Researcher: The target is an RNA polymerase sigma factor 70 region 4 type 2 domain-containing protein from Mycobacteriaceae: MSAFDDAALRYEAALRRLPDAHSLALRLRGAGVADEVICQYLQIEPEGLDSVLELARQKLDAELQKFPKP

The starting antibody Fv, numbered sequentially along each chain, is: VH: QVQLQQSGAELMKPGASVKISCKATGYTFTSYLMEWVKQRPGHGLEWIGEIYPYSGRTNYNEKFKGKATFTADTSSNTAYMQLSSLTSEDSAVYYCARGFPGPYFTIDYWGQGTSVTVSS VL: DIKMTQSPSSMYASLGERVTITCKASQDISNYLSWFQQKPGKSPKTLIYRASNLEDGVPSRFSGSGSGQDYSLTISSLEYEDMGIYYCLQNRQSPYTFGSGTKLEIK

Predicted structure:
Amino acid sequence: MSAFDDAALRYEAALRRLPDAHSLALRLRGAGVADEVICQYLQIEPEGLDSVLELARQKLDAELQKFPKP
Amino acid sequence: QVQLQQSGAELMKPGASVKISCKATGYTFTSYLMEWVKQRPGHGLEWIGEIYPYSGRTNYNEKFKGKATFTADTSSNTAYMQLSSLTSEDSAVYYCARGFPGPYFTIDYWGQGTSVTVSS
Amino acid sequence: DIKMTQSPSSMYASLGERVTITCKASQDISNYLSWFQQKPGKSPKTLIYRASNLEDGVPSRFSGSGSGQDYSLTISSLEYEDMGIYYCLQNRQSPYTFGSGTKLEIK
């Protein structure tokens, strides 16, 4: 398994541990979906998107840190 | 603030080996890949490969297998690249850079570069 | 290996002009393309990832477009601080490969 594949699997496992709204936000942003469309899917005002994404990133990092050392 | 601080310039003789360090601060070292890139005047940029500090797994550009070796020290948040059997072709500026391993891989932050000069 | 053909290799443009730089991949890279700026004596700075996503802190005059094999970086109104060398990078498959660079100079 390559370095990228290893990193990508751990990232995906962490995403699946997030609340659905947070993981969806991160997946849509990563796919390059326009911010207004992301807001429509999340049912939030555009002014709130940056805060939701930042919280989602923080929760993702916390989940990544829960994996035991190999 | 994400920062990648590389070791200083190296003047080397042919046949020697050199080890370049890249110290990461401002983020979780084990959550990202570390990329290594070579830049020679007139040759642009070349991707050497990457390491995942979490597991120590690597991926090398075939062109650099046997030339470059990556390691990472998670206790000091420092990645290393060793270049072996140096020749004039290895004279370049070498960069470390942070790789985001998500569904859409990106390189987002770069070190300041380390100049390696191999003289005859 | 995926070959990236970047053009032009160098160009002159005036302040306020619209500038377009292109990269063509030897095969479909499905928007796995980044753009970098390198100012003299400095390390590269990431401008755009996944073909069209602007990196945080990058001025909005920069935009990326394209799909498949054909990609472009556009500066809508050239500023003096935009001088430097621009590189594309495909990260669709290993080994990741850069374009040869475009030197942008202000006349």
């Amino acid at each position: 398994m390559s370095a990228f594949d290893d990193a990508a699997l751990r990232y995906e496992a962490a995403l699946r541990r997030l609340p659905d709204a947070h993981s969806l936000a991160l997946r849509l942003r990563g796919a390059g979906v326009a911010d207004e469309v992301i807001c429509q899917y999340l049912q939030i005002e555009p002014e709130g998107l940056d805060s939701v994404l930042e919280l989602a990133r923080q929760k993702l990092d916390a989940e990544l840190q829960k994996f035991p050392k190999p | 603030q994400v920062q990648l601080q590389q070791s200083g310039a190296e003047l080397m003789k042919p046949g020697a080996s050199v080890k370049i360090s890249c110290k990461a601060t401002g983020y979780t070292f084990t959550s990202y890949l570390m990329e290594w890139v070579k830049q020679r005047p007139g040759h642009g940029l070349e991707w050497i490969g990457e390491i995942y500090p979490y597991s120590g797994r690597t991926n090398y550009n075939e062109k650099f297998k046997g030339k470059a070796t990556f390691t990472a020290d998670t206790s000091s948040n420092t990645a290393y690249m060793q270049l072996s059997s140096l020749t004039s072709e290895d004279s370049a500026v070498y960069y470390c850079a942070r790789g985001f391993p998500g569904p859409y891989f990106t390189i987002d932050y770069w070190g300041q570069g380390t100049s390696v000069t191999v003289s005859s | 290996d995926i070959k990236m053909t970047q053009s032009p290799s160098s160009m002159y443009a005036s302040l306020g002009e619209r500038v377009t730089i292109t990269c063509k991949a030897s095969q479909d890279i499905s928007n796995y393309l980044s753009w970098f700026q390198q100012k003299p004596g400095k390390s590269p700075k990431t401008l755009i990832y996944r073909a069209s996503n602007l990196e945080d802190g990058v001025p909005s005059r920069f935009s990326g477009s394209g799909s498949g094999q054909d990609y472009s970086l556009t500066i809508s109104s050239l500023e003096y601080e935009d001088m430097g060398i621009y590189y594309c990078l495909q990260n669709r498959q290993s080994p990741y490969t850069f374009g040869s660079g475009t030197k942008l100079e202000i006349k």

Modeller: Every structure and binding outcome here is a computed prediction, not a measurement.

Researcher: Is heavy-chain R57L likely to harm binding?

Modeller: Yes, it is predicted to be very harmful. The arginine lies against target M1, A3 and D6, forming a salt bridge with D6. Leucine gives no reliable pose, plausibly because it lacks that reach and charge.

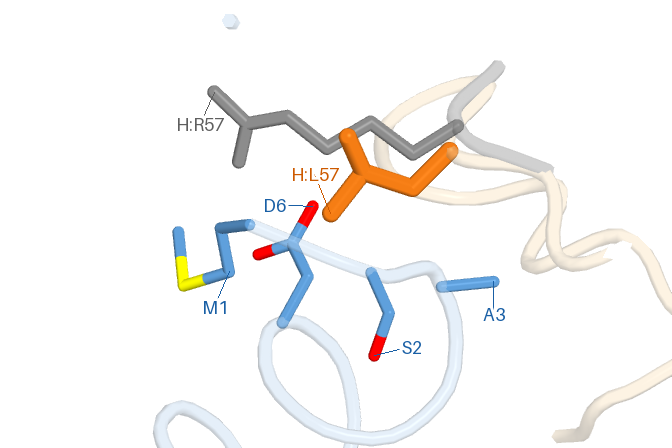
Heavy-chain R57L, with the old side chain gray, the new one orange, and target M1, A3 and D6 blue. Dashes in these pictures mark polar contacts in a single prediction; the description keeps to bonds found in a majority of the models.

Researcher: Does heavy-chain T28N retain, exceed or fall short of the starting design's binding?

Modeller: It falls short in the prediction. Threonine hydrogen-bonds to target D61, whereas asparagine bonds to the backbone of target L64 and Q65. Heavy-chain S31 switches partners and Y32 gains contacts, but heavy-chain T30 and Y54 lose hydrogen bonds, apparently a poor trade.

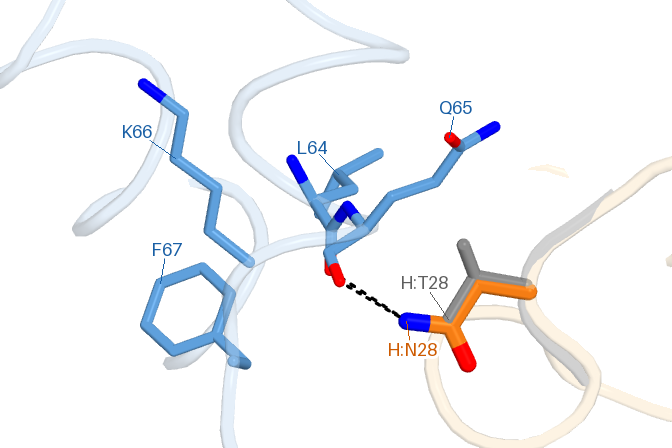
Heavy-chain T28N beside target L64 and Q65.

Researcher: Should heavy-chain Y52N be considered a gain-of-binding change?

Modeller: No, it loses much of its predicted binding. The tyrosine covers target A3, D6, A7 and R10 and hydrogen-bonds to R10. Asparagine yields no dependable complex, suggesting that this helix face needs the broad ring.

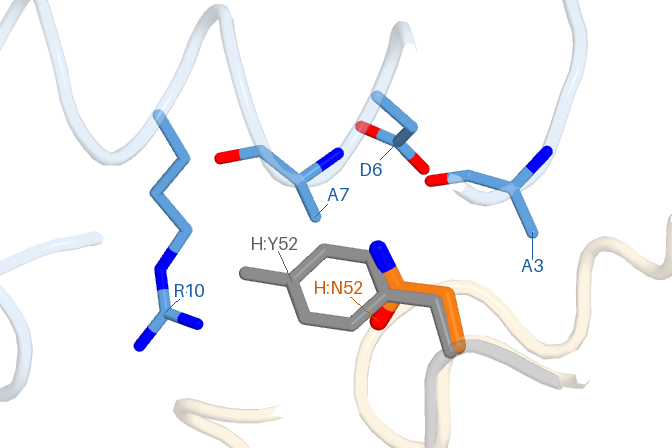
Heavy-chain Y52N with target A3, D6, A7 and R10.

Researcher: Is binding enhanced by heavy-chain Y52L/R57K?

Modeller: No, modelled binding is greatly diminished, and the pose is uncertain. Lysine keeps a positive charge for target D6, but the ring against target A7 and R10 is gone. Neither change's share can be separated.

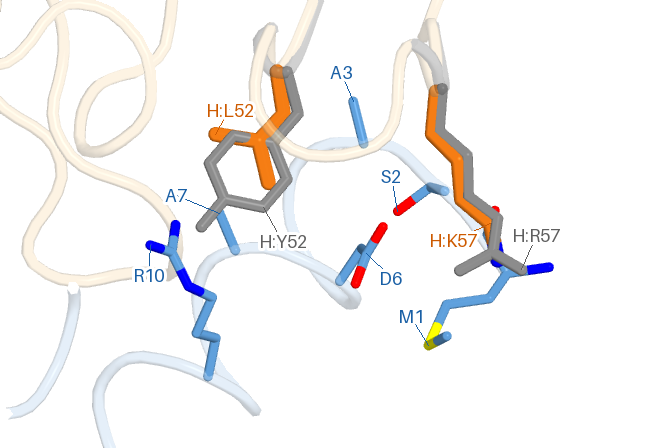
Heavy-chain Y52L/R57K near target A3, D6 and R10.

Researcher: Is heavy-chain I51W likely to be harmful?

Modeller: Yes, the predicted harm is large. Isoleucine only grazes target A3, so lost contacts hardly explain it. With tryptophan the antibody cannot be placed reliably, perhaps because its bulk disturbs the loop carrying heavy-chain Y52.

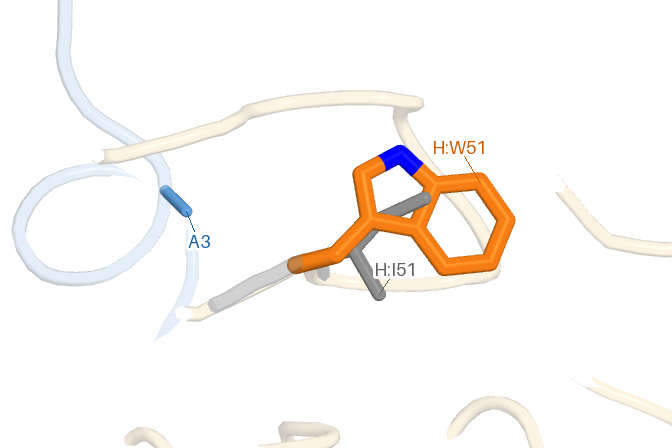
Heavy-chain I51W near target A3.

Researcher: How does heavy-chain S31N compare with the starting design?

Modeller: It exceeds it in predicted binding and becomes the working design. Serine hydrogen-bonds to target D61. Asparagine bonds to target R10 and the D61 backbone, touches target L64, and bonds through its own backbone to target Y11. The longer amide seems to help bridge two helices, while heavy-chain Y32 replaces heavy-chain T28 as a partner for target D61.

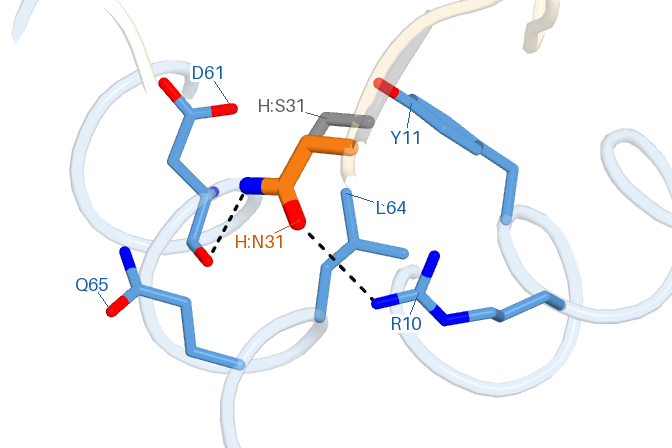
Heavy-chain S31N among target R10, Y11, D61 and L64.

Researcher: Does heavy-chain R57L/N59Q count as a gain?

Modeller: No, computed binding drops sharply, with no trustworthy pose. In the working design, heavy-chain N59 touches target S2 and heavy-chain R57 pairs with target D6. Losing the arginine may suffice, given its earlier effect alone.

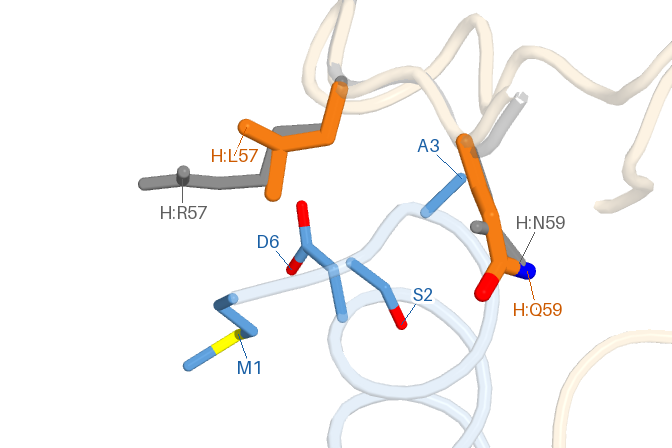
Heavy-chain R57L/N59Q near target M1, S2 and D6.

Researcher: Does heavy-chain T28N/N31Y enhance binding?

Modeller: No, it is predicted to diminish it greatly. Heavy-chain position 28 loses its hydrogen bond to target Q65. The tyrosine bonds to that glutamine and rests against target D61 and L64, but gives up the bonds to target R10 and Y11, probably weakening the bridge between helices.

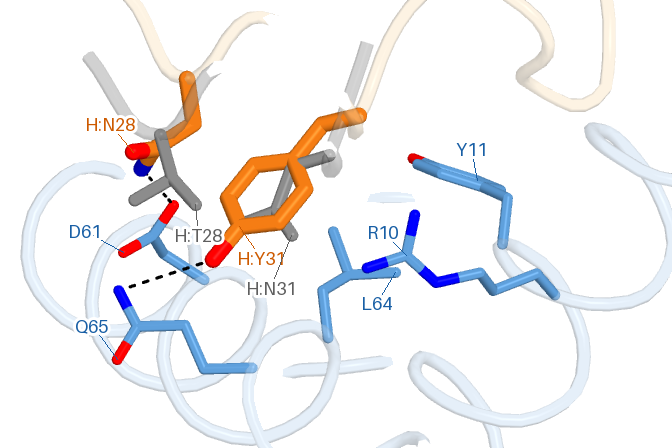
Heavy-chain T28N/N31Y with target R10, D61, L64 and Q65.

Researcher: Is heavy-chain Y32V likely to hurt?

Modeller: No, it is predicted to be neutral, and the working design stays. Tyrosine hydrogen-bonds to target R57 and D61, while valine makes no lasting contact. Heavy-chain T28 and N31 gain bonds to target D61, which may compensate.

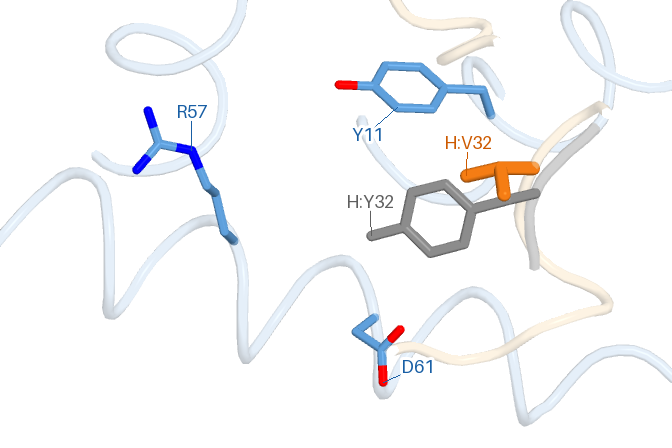
Heavy-chain Y32V near target R57 and D61.

Researcher: Does heavy-chain Y54W/S55P retain, exceed or fall short of the working design's binding?

Modeller: It falls far short as modelled, without a convincing pose. The tyrosine nestles against target R10, F67, P68 and P70 and bonds to the P68 backbone, while the serine bonds to target D6. Tryptophan adds bulk, and proline removes a hydroxyl and constrains the loop. Either could be responsible.

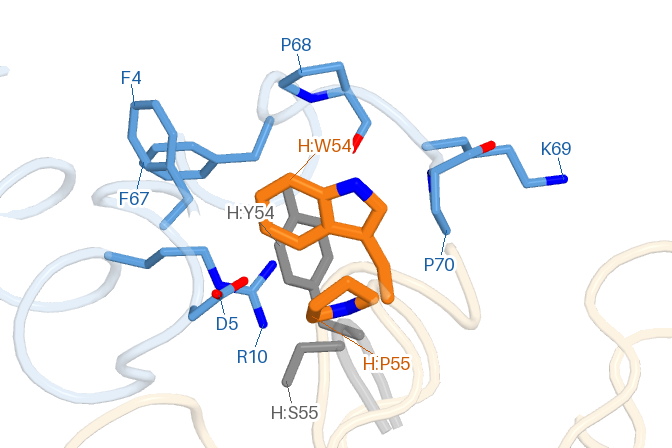
Heavy-chain Y54W/S55P with target R10, F67, P68 and P70.

Researcher: Should heavy-chain R57M/N59I be considered a gain?

Modeller: No, a large loss is predicted, and no clear binding arrangement emerges. Hydrophobic side chains replace polar ones beside target S2 and D6. Methionine is long but uncharged, so length alone seems insufficient, though isoleucine may contribute to the loss.

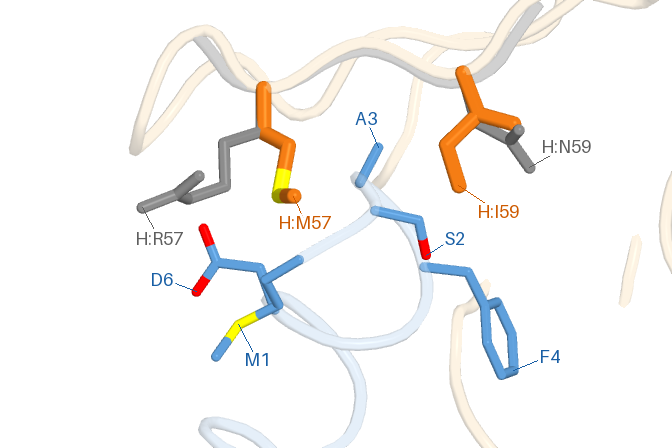
Heavy-chain R57M/N59I near target M1, S2 and D6.

Researcher: Is binding enhanced by heavy-chain L33E?

Modeller: No, expected binding is greatly diminished. Leucine sits against target A3, F4 and A7. Glutamate gives no reliable pose, probably because burying a charge on this nonpolar patch is costly.

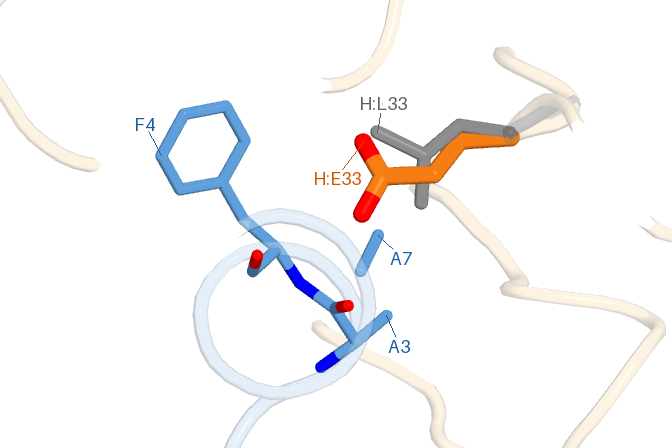
Heavy-chain L33E with target A3, F4 and A7.

Researcher: Is heavy-chain Y32Q likely to be harmful?

Modeller: No, predicted binding is about the same, and the change is not kept. Glutamine exchanges hydrogen bonds to target R57 and D61 for one to target Y11. Heavy-chain N31 again gains a bond to target D61, suggesting that neighbours can cover for the tyrosine.

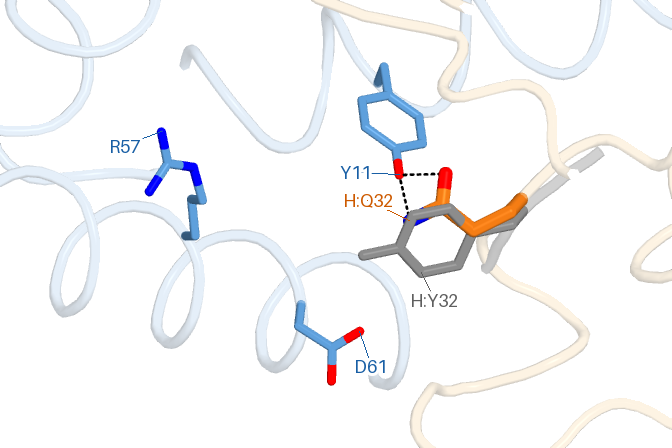
Heavy-chain Y32Q near target Y11, R57 and D61.

Researcher: Where does heavy-chain N31F stand against the working design?

Modeller: Its computed binding falls far short. Phenylalanine keeps the backbone bond to target Y11 and contacts target D61, L64 and Q65, but loses the bonds to target R10 and D61. Heavy-chain T28 and Y32 also lose hydrogen bonds. As with tyrosine, a ring appears to disrupt this polar network.

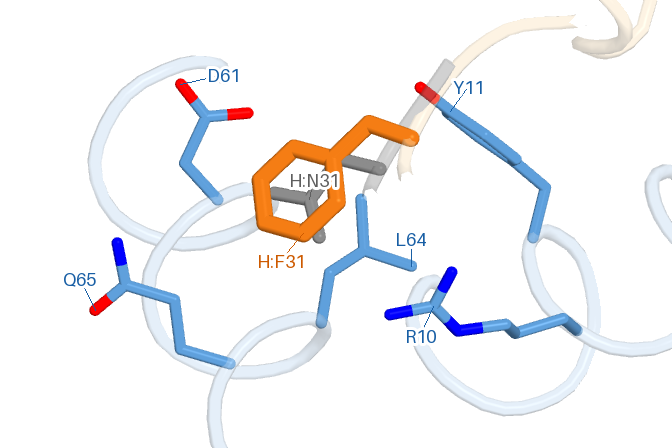
Heavy-chain N31F among target R10, Y11, D61 and Q65.

Researcher: Is heavy-chain Y52V/N59K a gain-of-binding design?

Modeller: No, it loses heavily in the prediction, and its placement is unresolved. Valine probably cannot span target A3 through R10 as tyrosine does. The effect of lysine, replacing the asparagine beside target S2, is not isolated.

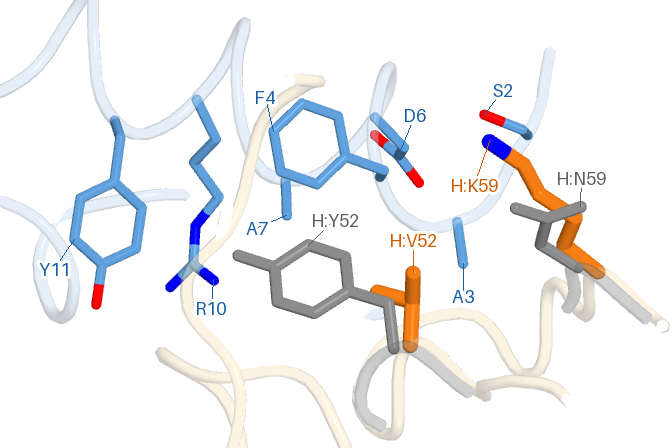
Heavy-chain Y52V/N59K with target S2, A3, D6 and R10.

Researcher: Does heavy-chain R98L/Y104L enhance binding?

Modeller: No, modelled binding is diminished. Heavy-chain L98 removes a like charge near target R57, and heavy-chain L104 still touches target G30. Heavy-chain F100 loses contact with target R57 and L60, but that also happens with the neutral Y32Q change, so the contacts leave this loss unexplained.

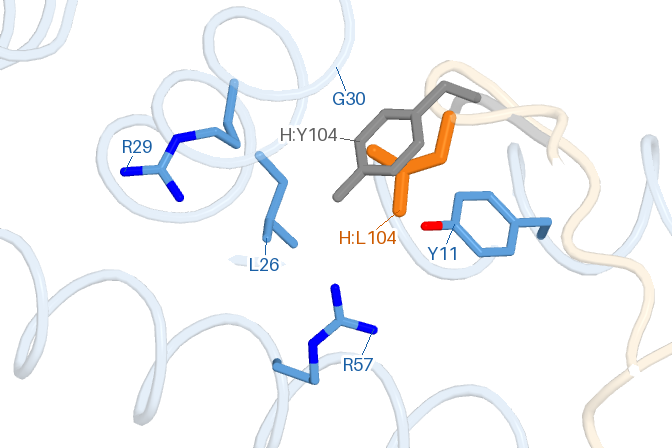
Heavy-chain Y104L near target L26, R29 and G30.

Researcher: Is heavy-chain F105Y likely to harm binding?

Modeller: No, it is predicted to be beneficial and joins the working design. Both rings lie against target F4. Heavy-chain Y104 gains contact with target L26, while light-chain N53 loses a bond to the target R29 backbone. The added hydroxyl has no evident target partner, so the benefit may be indirect.

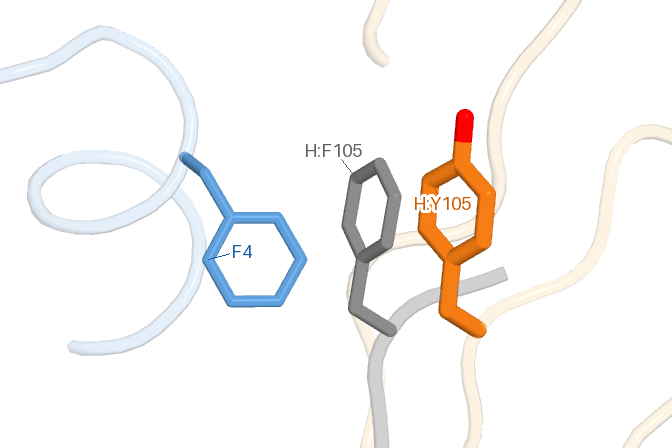
Heavy-chain F105Y beside target F4.

Researcher: Does heavy-chain T28N/G102L retain, exceed or fall short of the working design's binding?

Modeller: It exceeds it in the prediction, and both changes are kept. Glycine scarcely reaches target Y11, whereas leucine fits against target A8 and Y11. Heavy-chain N28 touches target Q65 without threonine's hydrogen bond, but heavy-chain T30 and N31 now bond there. Some contacts disappear, including the bond from light-chain Y49 to target R29. The new nonpolar packing plausibly helps, but leucine is never tried alone, so the gain belongs to the pair.

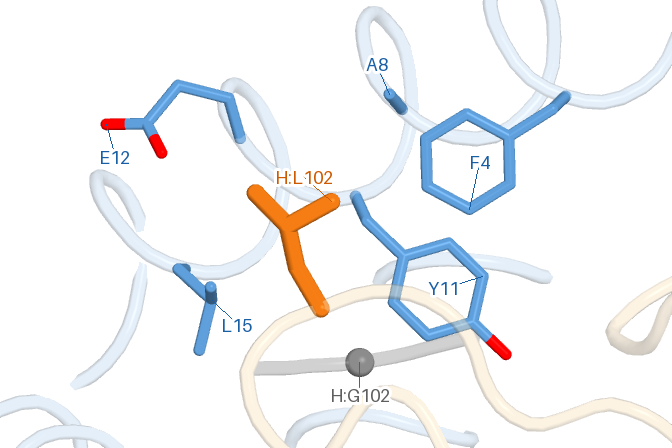
Heavy-chain G102L with target A8 and Y11.

Researcher: Which design is best overall?

Modeller: Heavy-chain T28N/S31N/G102L/F105Y, with the light chain unchanged, has a confidently modelled interface and far better predicted binding than the start: VH: QVQLQQSGAELMKPGASVKISCKATGYNFTNYLMEWVKQRPGHGLEWIGEIYPYSGRTNYNEKFKGKATFTADTSSNTAYMQLSSLTSEDSAVYYCARGFPLPYYTIDYWGQGTSVTVSS VL: DIKMTQSPSSMYASLGERVTITCKASQDISNYLSWFQQKPGKSPKTLIYRASNLEDGVPSRFSGSGSGQDYSLTISSLEYEDMGIYYCLQNRQSPYTFGSGTKLEIK

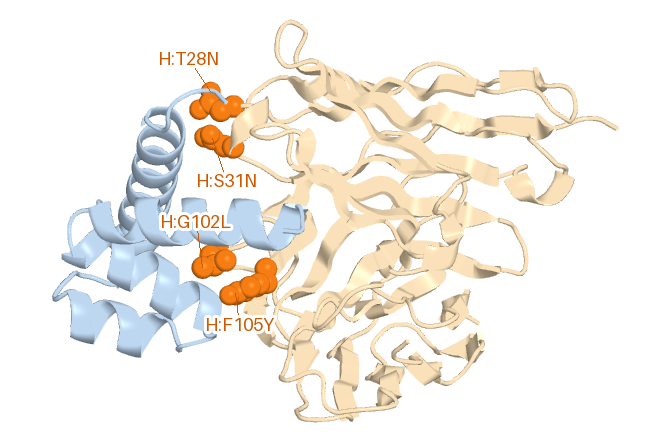
The final complex, with the target pale blue, the antibody pale orange and the changed side chains as orange spheres.

Researcher: What does this target want from a binder?

Modeller: The predictions favor nonpolar and aromatic cover along the target's first helix, from heavy-chain L33, Y52 and Y105, plus L102 as introduced with N28. They favor a compact amide at heavy-chain position 31, beside target Y11, D61 and Q65. They also favor keeping heavy-chain Y54 against the target's tail, and heavy-chain S55 and R57 near target D6, although the final model shows that arginine bonding to the target M1 backbone instead of forming the salt bridge.

Heavy-chain position 32 tolerates valine or glutamine. Elsewhere on the heavy chain, the predictions argue against rings at 31, a negative charge at 33, tryptophan at 51, smaller side chains at 52 and hydrophobic replacements at 57.